# Reading a minibinder's interface with bumblebee ACSF2

The target is the mitochondrial medium-chain acyl-CoA ligase ACSF2 from Bombus vosnesenskii.

Target sequence: MIHFDYYVLYCNTCMLLYQVDIQTGKHYTCKDILEKSTILSVALRNYGIKVEDRISVAAENHPHYVVSICSTLFIGAIFAPLNPAYTEREFTHMLEIYQPRVLFASRRTENILAKIASTVSWNMKLIELDDKPLDGNIIT

Starting minibinder: GNGEGEKYIVEAKAKDGNGRIRKLKIEYVPAMGALRILFEFESEEKQQKFLEKLIKKLFKIVNIFDKEKIIKLAKELKEIYEEIINS

The predicted pose of the binder on its target:
Amino acid sequence: MIHFDYYVLYCNTCMLLYQVDIQTGKHYTCKDILEKSTILSVALRNYGIKVEDRISVAAENHPHYVVSICSTLFIGAIFAPLNPAYTEREFTHMLEIYQPRVLFASRRTENILAKIASTVSWNMKLIELDDKPLDGNIIT
Amino acid sequence: GNGEGEKYIVEAKAKDGNGRIRKLKIEYVPAMGALRILFEFESEEKQQKFLEKLIKKLFKIVNIFDKEKIIKLAKELKEIYEEIINS
Repeated sequence: MIHFDYYVLYCNTCMLLYQVDIQTGKHYTCKDILEKSTILSVALRNYGIKVEDRISVAAENHPHYVVSICSTLFIGAIFAPLNPAYTEREFTHMLEIYQPRVLFASRRTENILAKIASTVSWNMKLIELDDKPLDGNIIT
Repeated sequence: GNGEGEKYIVEAKAKDGNGRIRKLKIEYVPAMGALRILFEFESEEKQQKFLEKLIKKLFKIVNIFDKEKIIKLAKELKEIYEEIINS
């Protein structure tokens, strides 16, 4: 059973989705996730994300990972996850297949993905998911 | 066959309180873990109710590549959609 009210830390090496309660003294309720996801979804739409576009996430379990999924689904875009444990070569290969317009990264994956993002042939925006506000300014 | 593999689709059509047809479409490609949900509601209130239930279901998903669990989620969302439209 997954609880919002408990401090829970999960580490996952595959594309598993878990509810995570970070030991920072903050609680992540469904209402909090809905509000953040709505705000981010508006920002994604204003950035020009369309129904046919793909949005990828390469991050370990984190409350903001759920926000990235929900915000994608709210605007009808395609959520296409990446394994955060991929090597640089595996990331490069999968990104050439997905060609996402937006790629969400965690602190763990940001450096590898930033390197790859500098080489891709399409318009891809890299966004880091950690404790930064998930609002319209994150997508500028 | 192709790089994306099999695509699974769940659809619903329901009349709202004004007699208009509202649609739900869920598309899932298990090999890629790719998921899309297209939905229509007659009001912001019903849309928010659906999104709250969607978030609660997503919190219980262990593995987006688990075909059986995501297909079950899609069927549950269809039922939730129909309940909310008819409420």

All structures here are computed rather than measured, so every effect on binding is a prediction.

## Helix 1 and the loop beyond it

Problem: Does the binder mutation K56R make the association with the target less stable?

Solution: No, predicted stability is about the same. The pose shifts, but arginine rests against target C30 from helix 1, just as lysine does. One long, positive side chain stands in for another, and the starting design remains the running best.

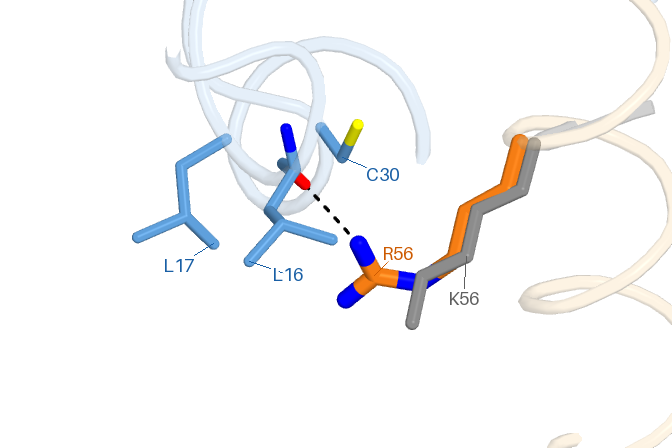
K56R, with the old side chain in gray, the new one in orange, and target L16, L17 and C30 in blue. Dashes in these pictures mark polar contacts in a single prediction; only those that persist from model to model count as bonds in the text.

Problem: Would swapping the running best for the I61S variant improve our hit?

Solution: No, it is predicted to be a lateral change, so I61 stays. This loop isoleucine only grazes target Y18, and serine finds no lasting partner. The pose shifts and binder F59 picks up target L17, with no net benefit.

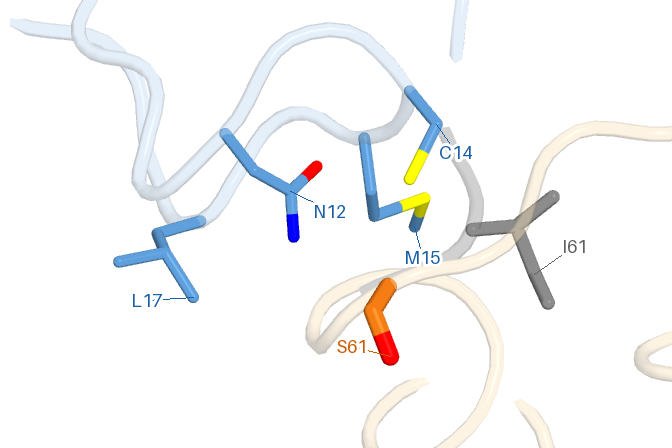
I61S beside target N12, C14, M15 and L17.

## Along strand 3

Problem: What is the impact of R36W on binding strength?

Solution: Predicted binding strength falls sharply. Binder R36 hydrogen-bonds to the backbone of target V51 and lies against target V51, G76, A77 and I78. With tryptophan, the binder cannot be placed reliably. A rigid ring probably cannot reproduce arginine's flexible reach to that backbone, and R36 stays.

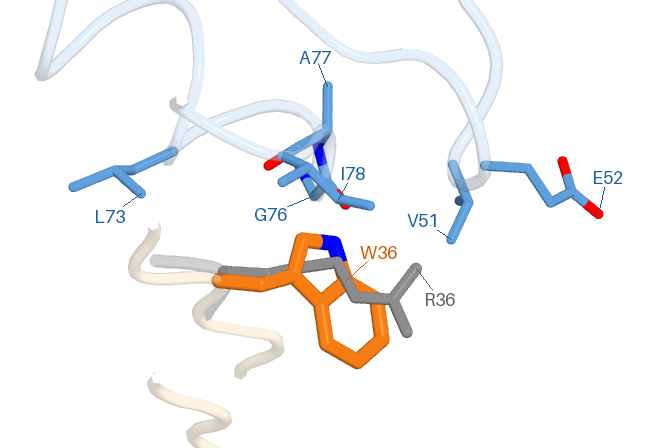
R36W laid onto the earlier pose, with target V51, G76, A77 and I78.

Problem: Does L38R destabilize the complex?

Solution: Yes, the modelled association becomes far less stable, and L38 is kept. This leucine sits against target G76, where the lack of a side chain allows a close approach. The arginine design has no convincing binding mode, perhaps because a long, charged group fits poorly there.

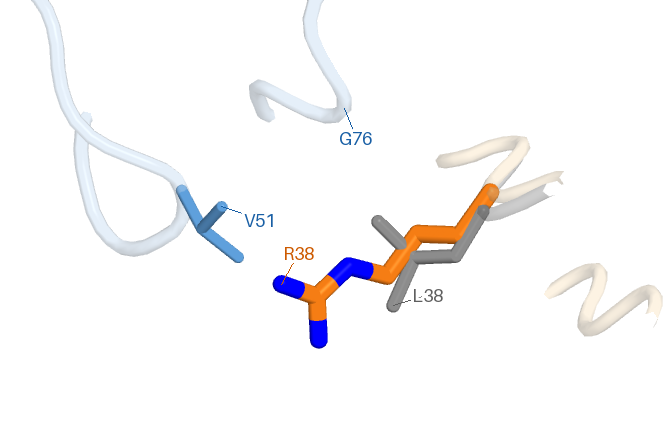
L38R laid onto the earlier pose, next to target V51 and G76.

## The middle of helix 1

Problem: Would the L54E variant improve on the running best?

Solution: No, the prediction is a large setback. Binder L54 only brushes target F74, yet with glutamate no dependable pose emerges. So light a contact hardly explains the loss, though a charge may be costly beside the aromatic ring or may unsettle the binder's own fold.

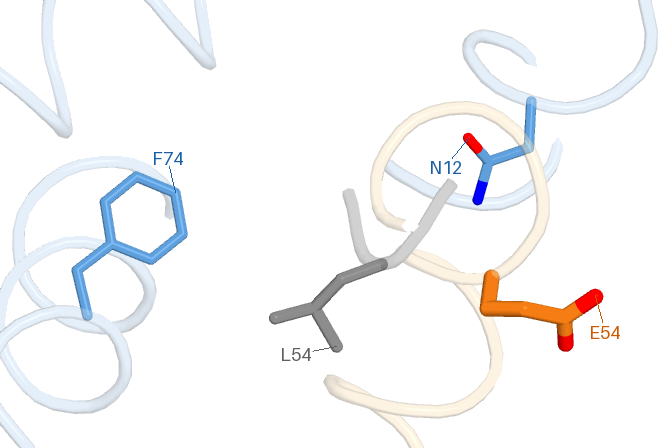
L54E with target N12 and F74.

Problem: How does L54K affect binding strength?

Solution: Computed binding strength drops steeply. Lysine replaces the same leucine near target F74 and also leaves the binder's placement uncertain. Since both charges fare badly, the position probably needs nonpolar character. L54 stays.

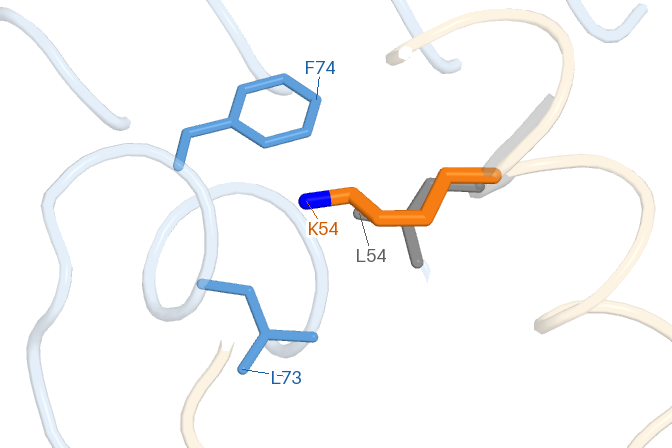
L54K laid onto the earlier pose, near target L73 and F74.

Problem: Does K56E make the association less stable?

Solution: No, it is predicted to become more stable, and K56E enters the running best. The pose shifts: where lysine meets target C30, glutamate lies against target C14 and L17, and binder F59 also gains L17. No salt bridge appears at this position. Since arginine makes little difference, shedding the positive charge may be what helps.

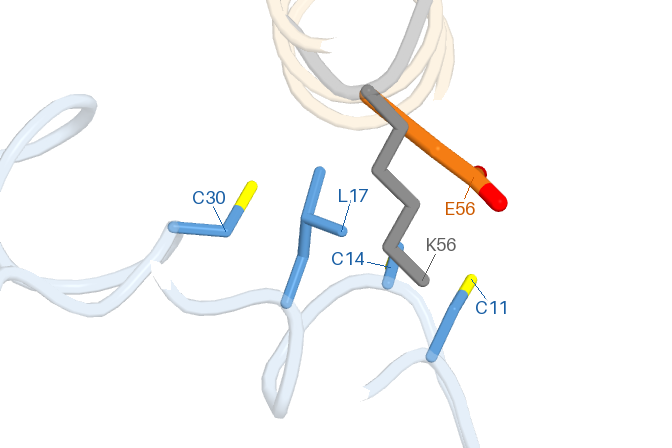
K56E among target C11, C14, L17 and C30.

## Across the strands and helix

Problem: Would trading the running best for its I37H/L58W variant improve our hit?

Solution: No, a major setback is predicted, and neither mutation is kept. On strand 3, I37 contacts target L73, while L58 on helix 1 skims target I69, C70 and L73. The new design has no trustworthy pose. Histidine's polarity or tryptophan's bulk could spoil this hydrophobic patch, but their effects cannot be separated.

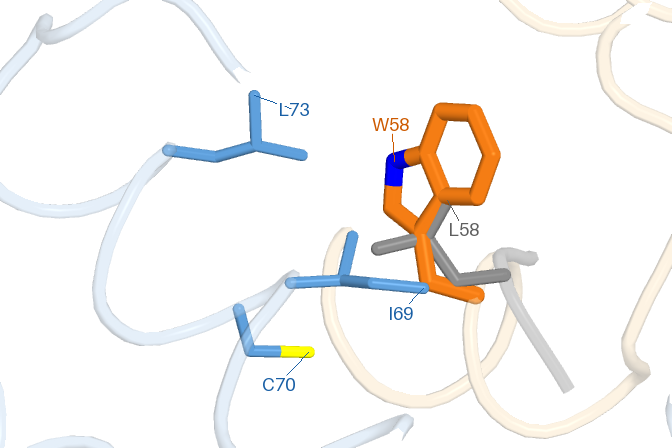
L58W laid onto the earlier pose, facing target I69, C70 and L73.

Problem: Identify the impact of L24I/G33V on binding strength.

Solution: Expected binding strength decreases greatly, so both are dropped. L24 on strand 2 has no regular target partner, and G33 on strand 3 lightly touches target F79 and P81. The mutated binder finds no clear placement. Valine may crowd a spot suited to glycine, or isoleucine may disturb the fold; either could be responsible.

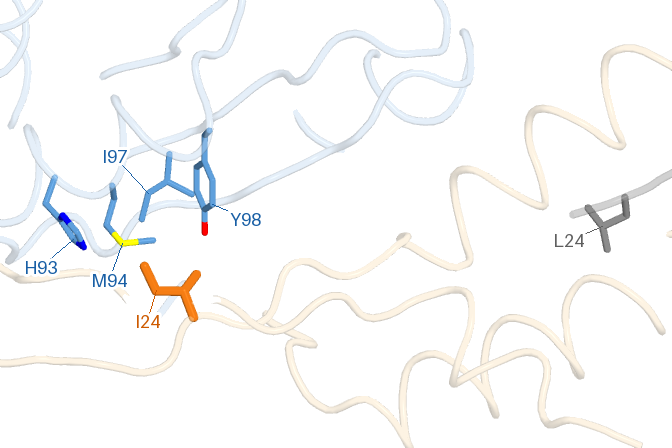
L24I laid onto the earlier pose, with target H93, M94, I97 and Y98.

Problem: Does L51Q loosen the association?

Solution: No, the modelled complex becomes far more stable, and L51Q joins K56E in the running best. On helix 1, glutamine touches target F74 just as leucine does. The differences lie elsewhere: binder Q48 gains target L34, binder L54 gains target L73 and binder F65 gains target L82, while binder I64 loses target F79. The benefit may come from this wider repacking, since the local contact does not explain it.

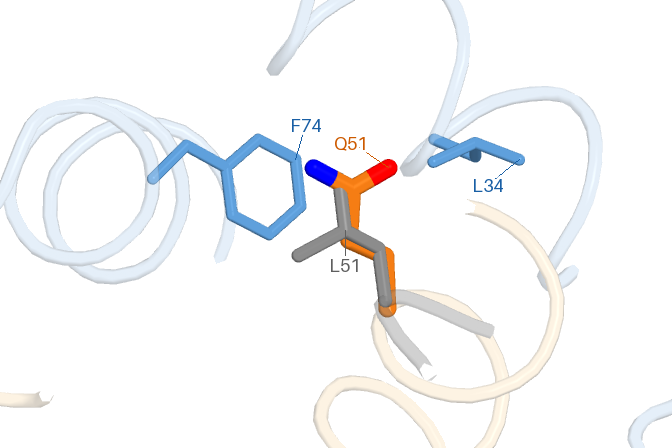
L51Q beside target L34 and F74.

Problem: Would switching to the M32Y/L54Y variant improve our hit?

Solution: No, it is a large predicted setback, and the running best stands. In the binder loop, M32 touches target Y98 and makes a backbone hydrogen bond to it; Y32 touches target M94 and Y98 but lacks that bond. Y54 keeps leucine's contacts with target L73 and F74. Binder I64 regains target F79, but binder F65 loses target L82 and N83. These losses may matter, though neither tyrosine can be blamed alone.

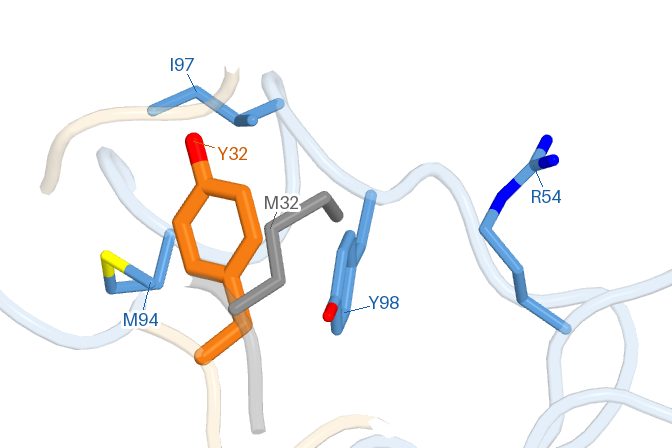
M32Y with target R54, M94, I97 and Y98.

## The helix face and the binder's loops

Problem: What does I55K do to binding strength?

Solution: Predicted binding becomes much weaker, so I55 is retained. From helix 1, this isoleucine nestles among target C30, I33, L34 and F74. The lysine design yields no credible pose, probably because burying a charge among nonpolar side chains strips away its water and offers nothing in return.

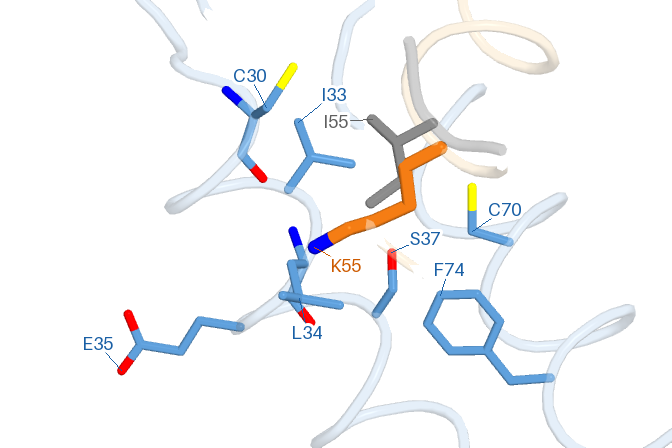
I55K laid onto the earlier pose, among target C30, I33, L34, C70 and F74.

Problem: Is the association less stable with I64Q?

Solution: Yes, computed stability declines, and the mutation is set aside. Loop residue I64 leans on target P81, whereas glutamine holds no consistent contact. The pose shifts, and neighboring binder F65 loses target L82 and N83. A hydrophobic side chain here seems to help seat the loop.

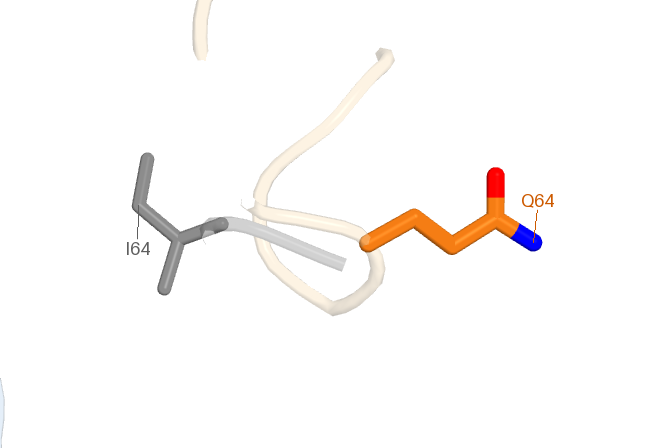
I64Q, with the old binder laid onto the new pose and no target residue close enough to draw.

Problem: Would replacing the running best with the M32L/I55V variant improve our hit?

Solution: Yes, an improvement is predicted, and both mutations carry forward. L32 preserves the packing and backbone hydrogen bond with target Y98. V55 keeps target C30, I33, L34 and F74 and adds C70. Binder L58 also gains target C70, and binder I64 recovers target F79, while binder Q48, L54 and F59 lose target L34, L73 and V66, respectively. The smaller valine may let the helix settle closer, but no design tests either mutation alone.

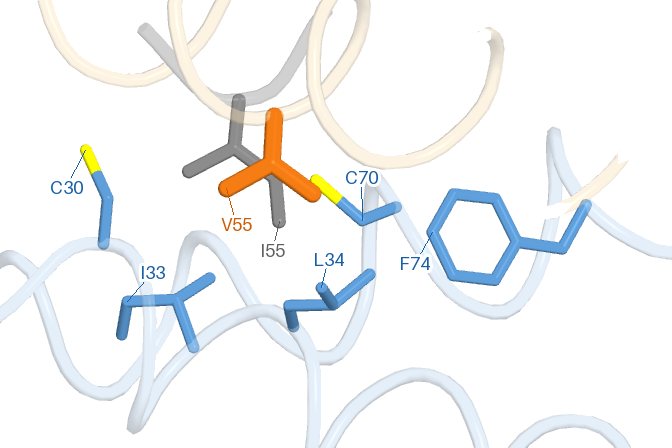
I55V surrounded by target C30, I33, L34, C70 and F74.

Problem: How does V55F change binding strength?

Solution: Modelled binding strength decreases, and V55 stays. Phenylalanine retains valine's contacts with target C30, I33, L34 and C70 but loses F74. Being hydrophobic is apparently not enough, as this pocket seems to suit a compact branch better than a broad ring.

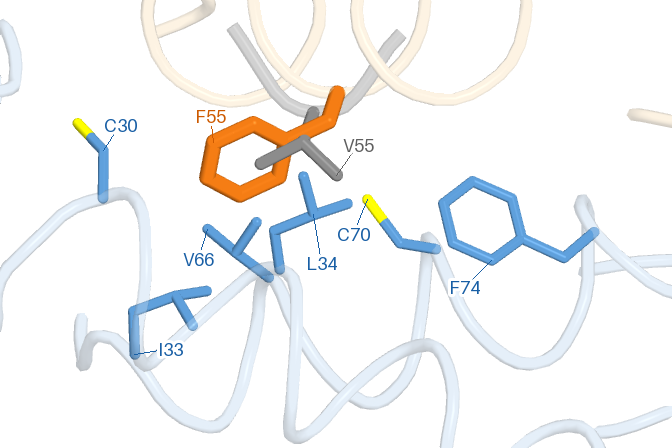
V55F with target C30, I33, L34, V66, C70 and F74.

Problem: Does E56W make the complex less stable?

Solution: No, predicted stability is about the same, and E56 remains. In the running best, glutamate lies against target C14 and M15; tryptophan meets target C14 and L17. Their similar showing suggests that a negative charge is not essential here.

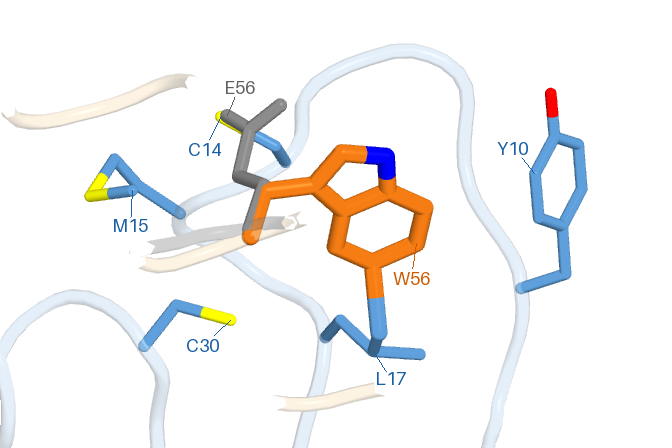
E56W near target Y10, C14, M15, L17 and C30.

## What this target wants from a binder

The best design overall carries M32L/L51Q/I55V/K56E. It is predicted to bind far better than the start, with a confidently modelled interface.

Final sequence: GNGEGEKYIVEAKAKDGNGRIRKLKIEYVPALGALRILFEFESEEKQQKFQEKLVEKLFKIVNIFDKEKIIKLAKELKEIYEEIINS

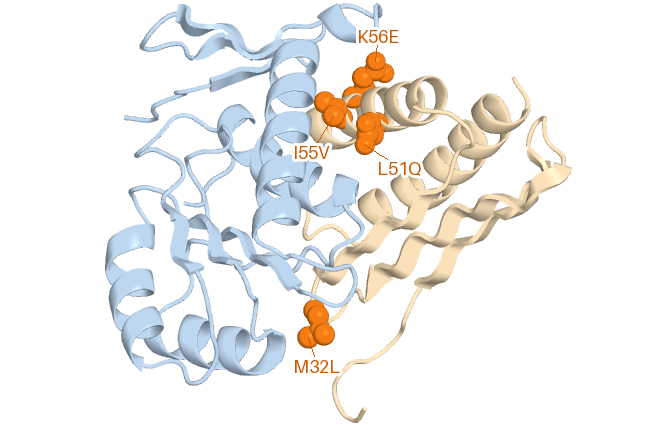
The whole final complex, with the target in pale blue, the binder in pale orange and side chains that differ from the start as orange spheres.

The predictions favor a largely hydrophobic interface secured by hydrogen bonds to the target's backbone. On strand 3, binder L35 pairs its backbone with target F79, and binder R36 reaches the backbone of target V51. Nonpolar binder residues I37, L38 and F39 cover target L73, G76 and F74, respectively. At binder position 32, leucine and methionine both preserve the hydrogen bond to target Y98.

On helix 1, they favor a compact aliphatic residue at 55, facing target C30, I33, L34, C70 and F74, with leucines at 54 and 58. Binder F59 spreads across a patch that includes target L17, Y18 and I33. Glutamine is much preferred to leucine at binder position 51, and glutamate to lysine at 56, where tryptophan does about as well as glutamate. In the following loop, hydrophobic I64 and F65 cover the area around target P81, while binder position 61 tolerates serine.

The predictions argue against arginine at binder position 38, either charge at 54, lysine or phenylalanine at 55, tryptophan at 36 and glutamine at 64. They also disfavor I37H/L58W, L24I/G33V and M32Y/L54Y, though these are judged only as pairs.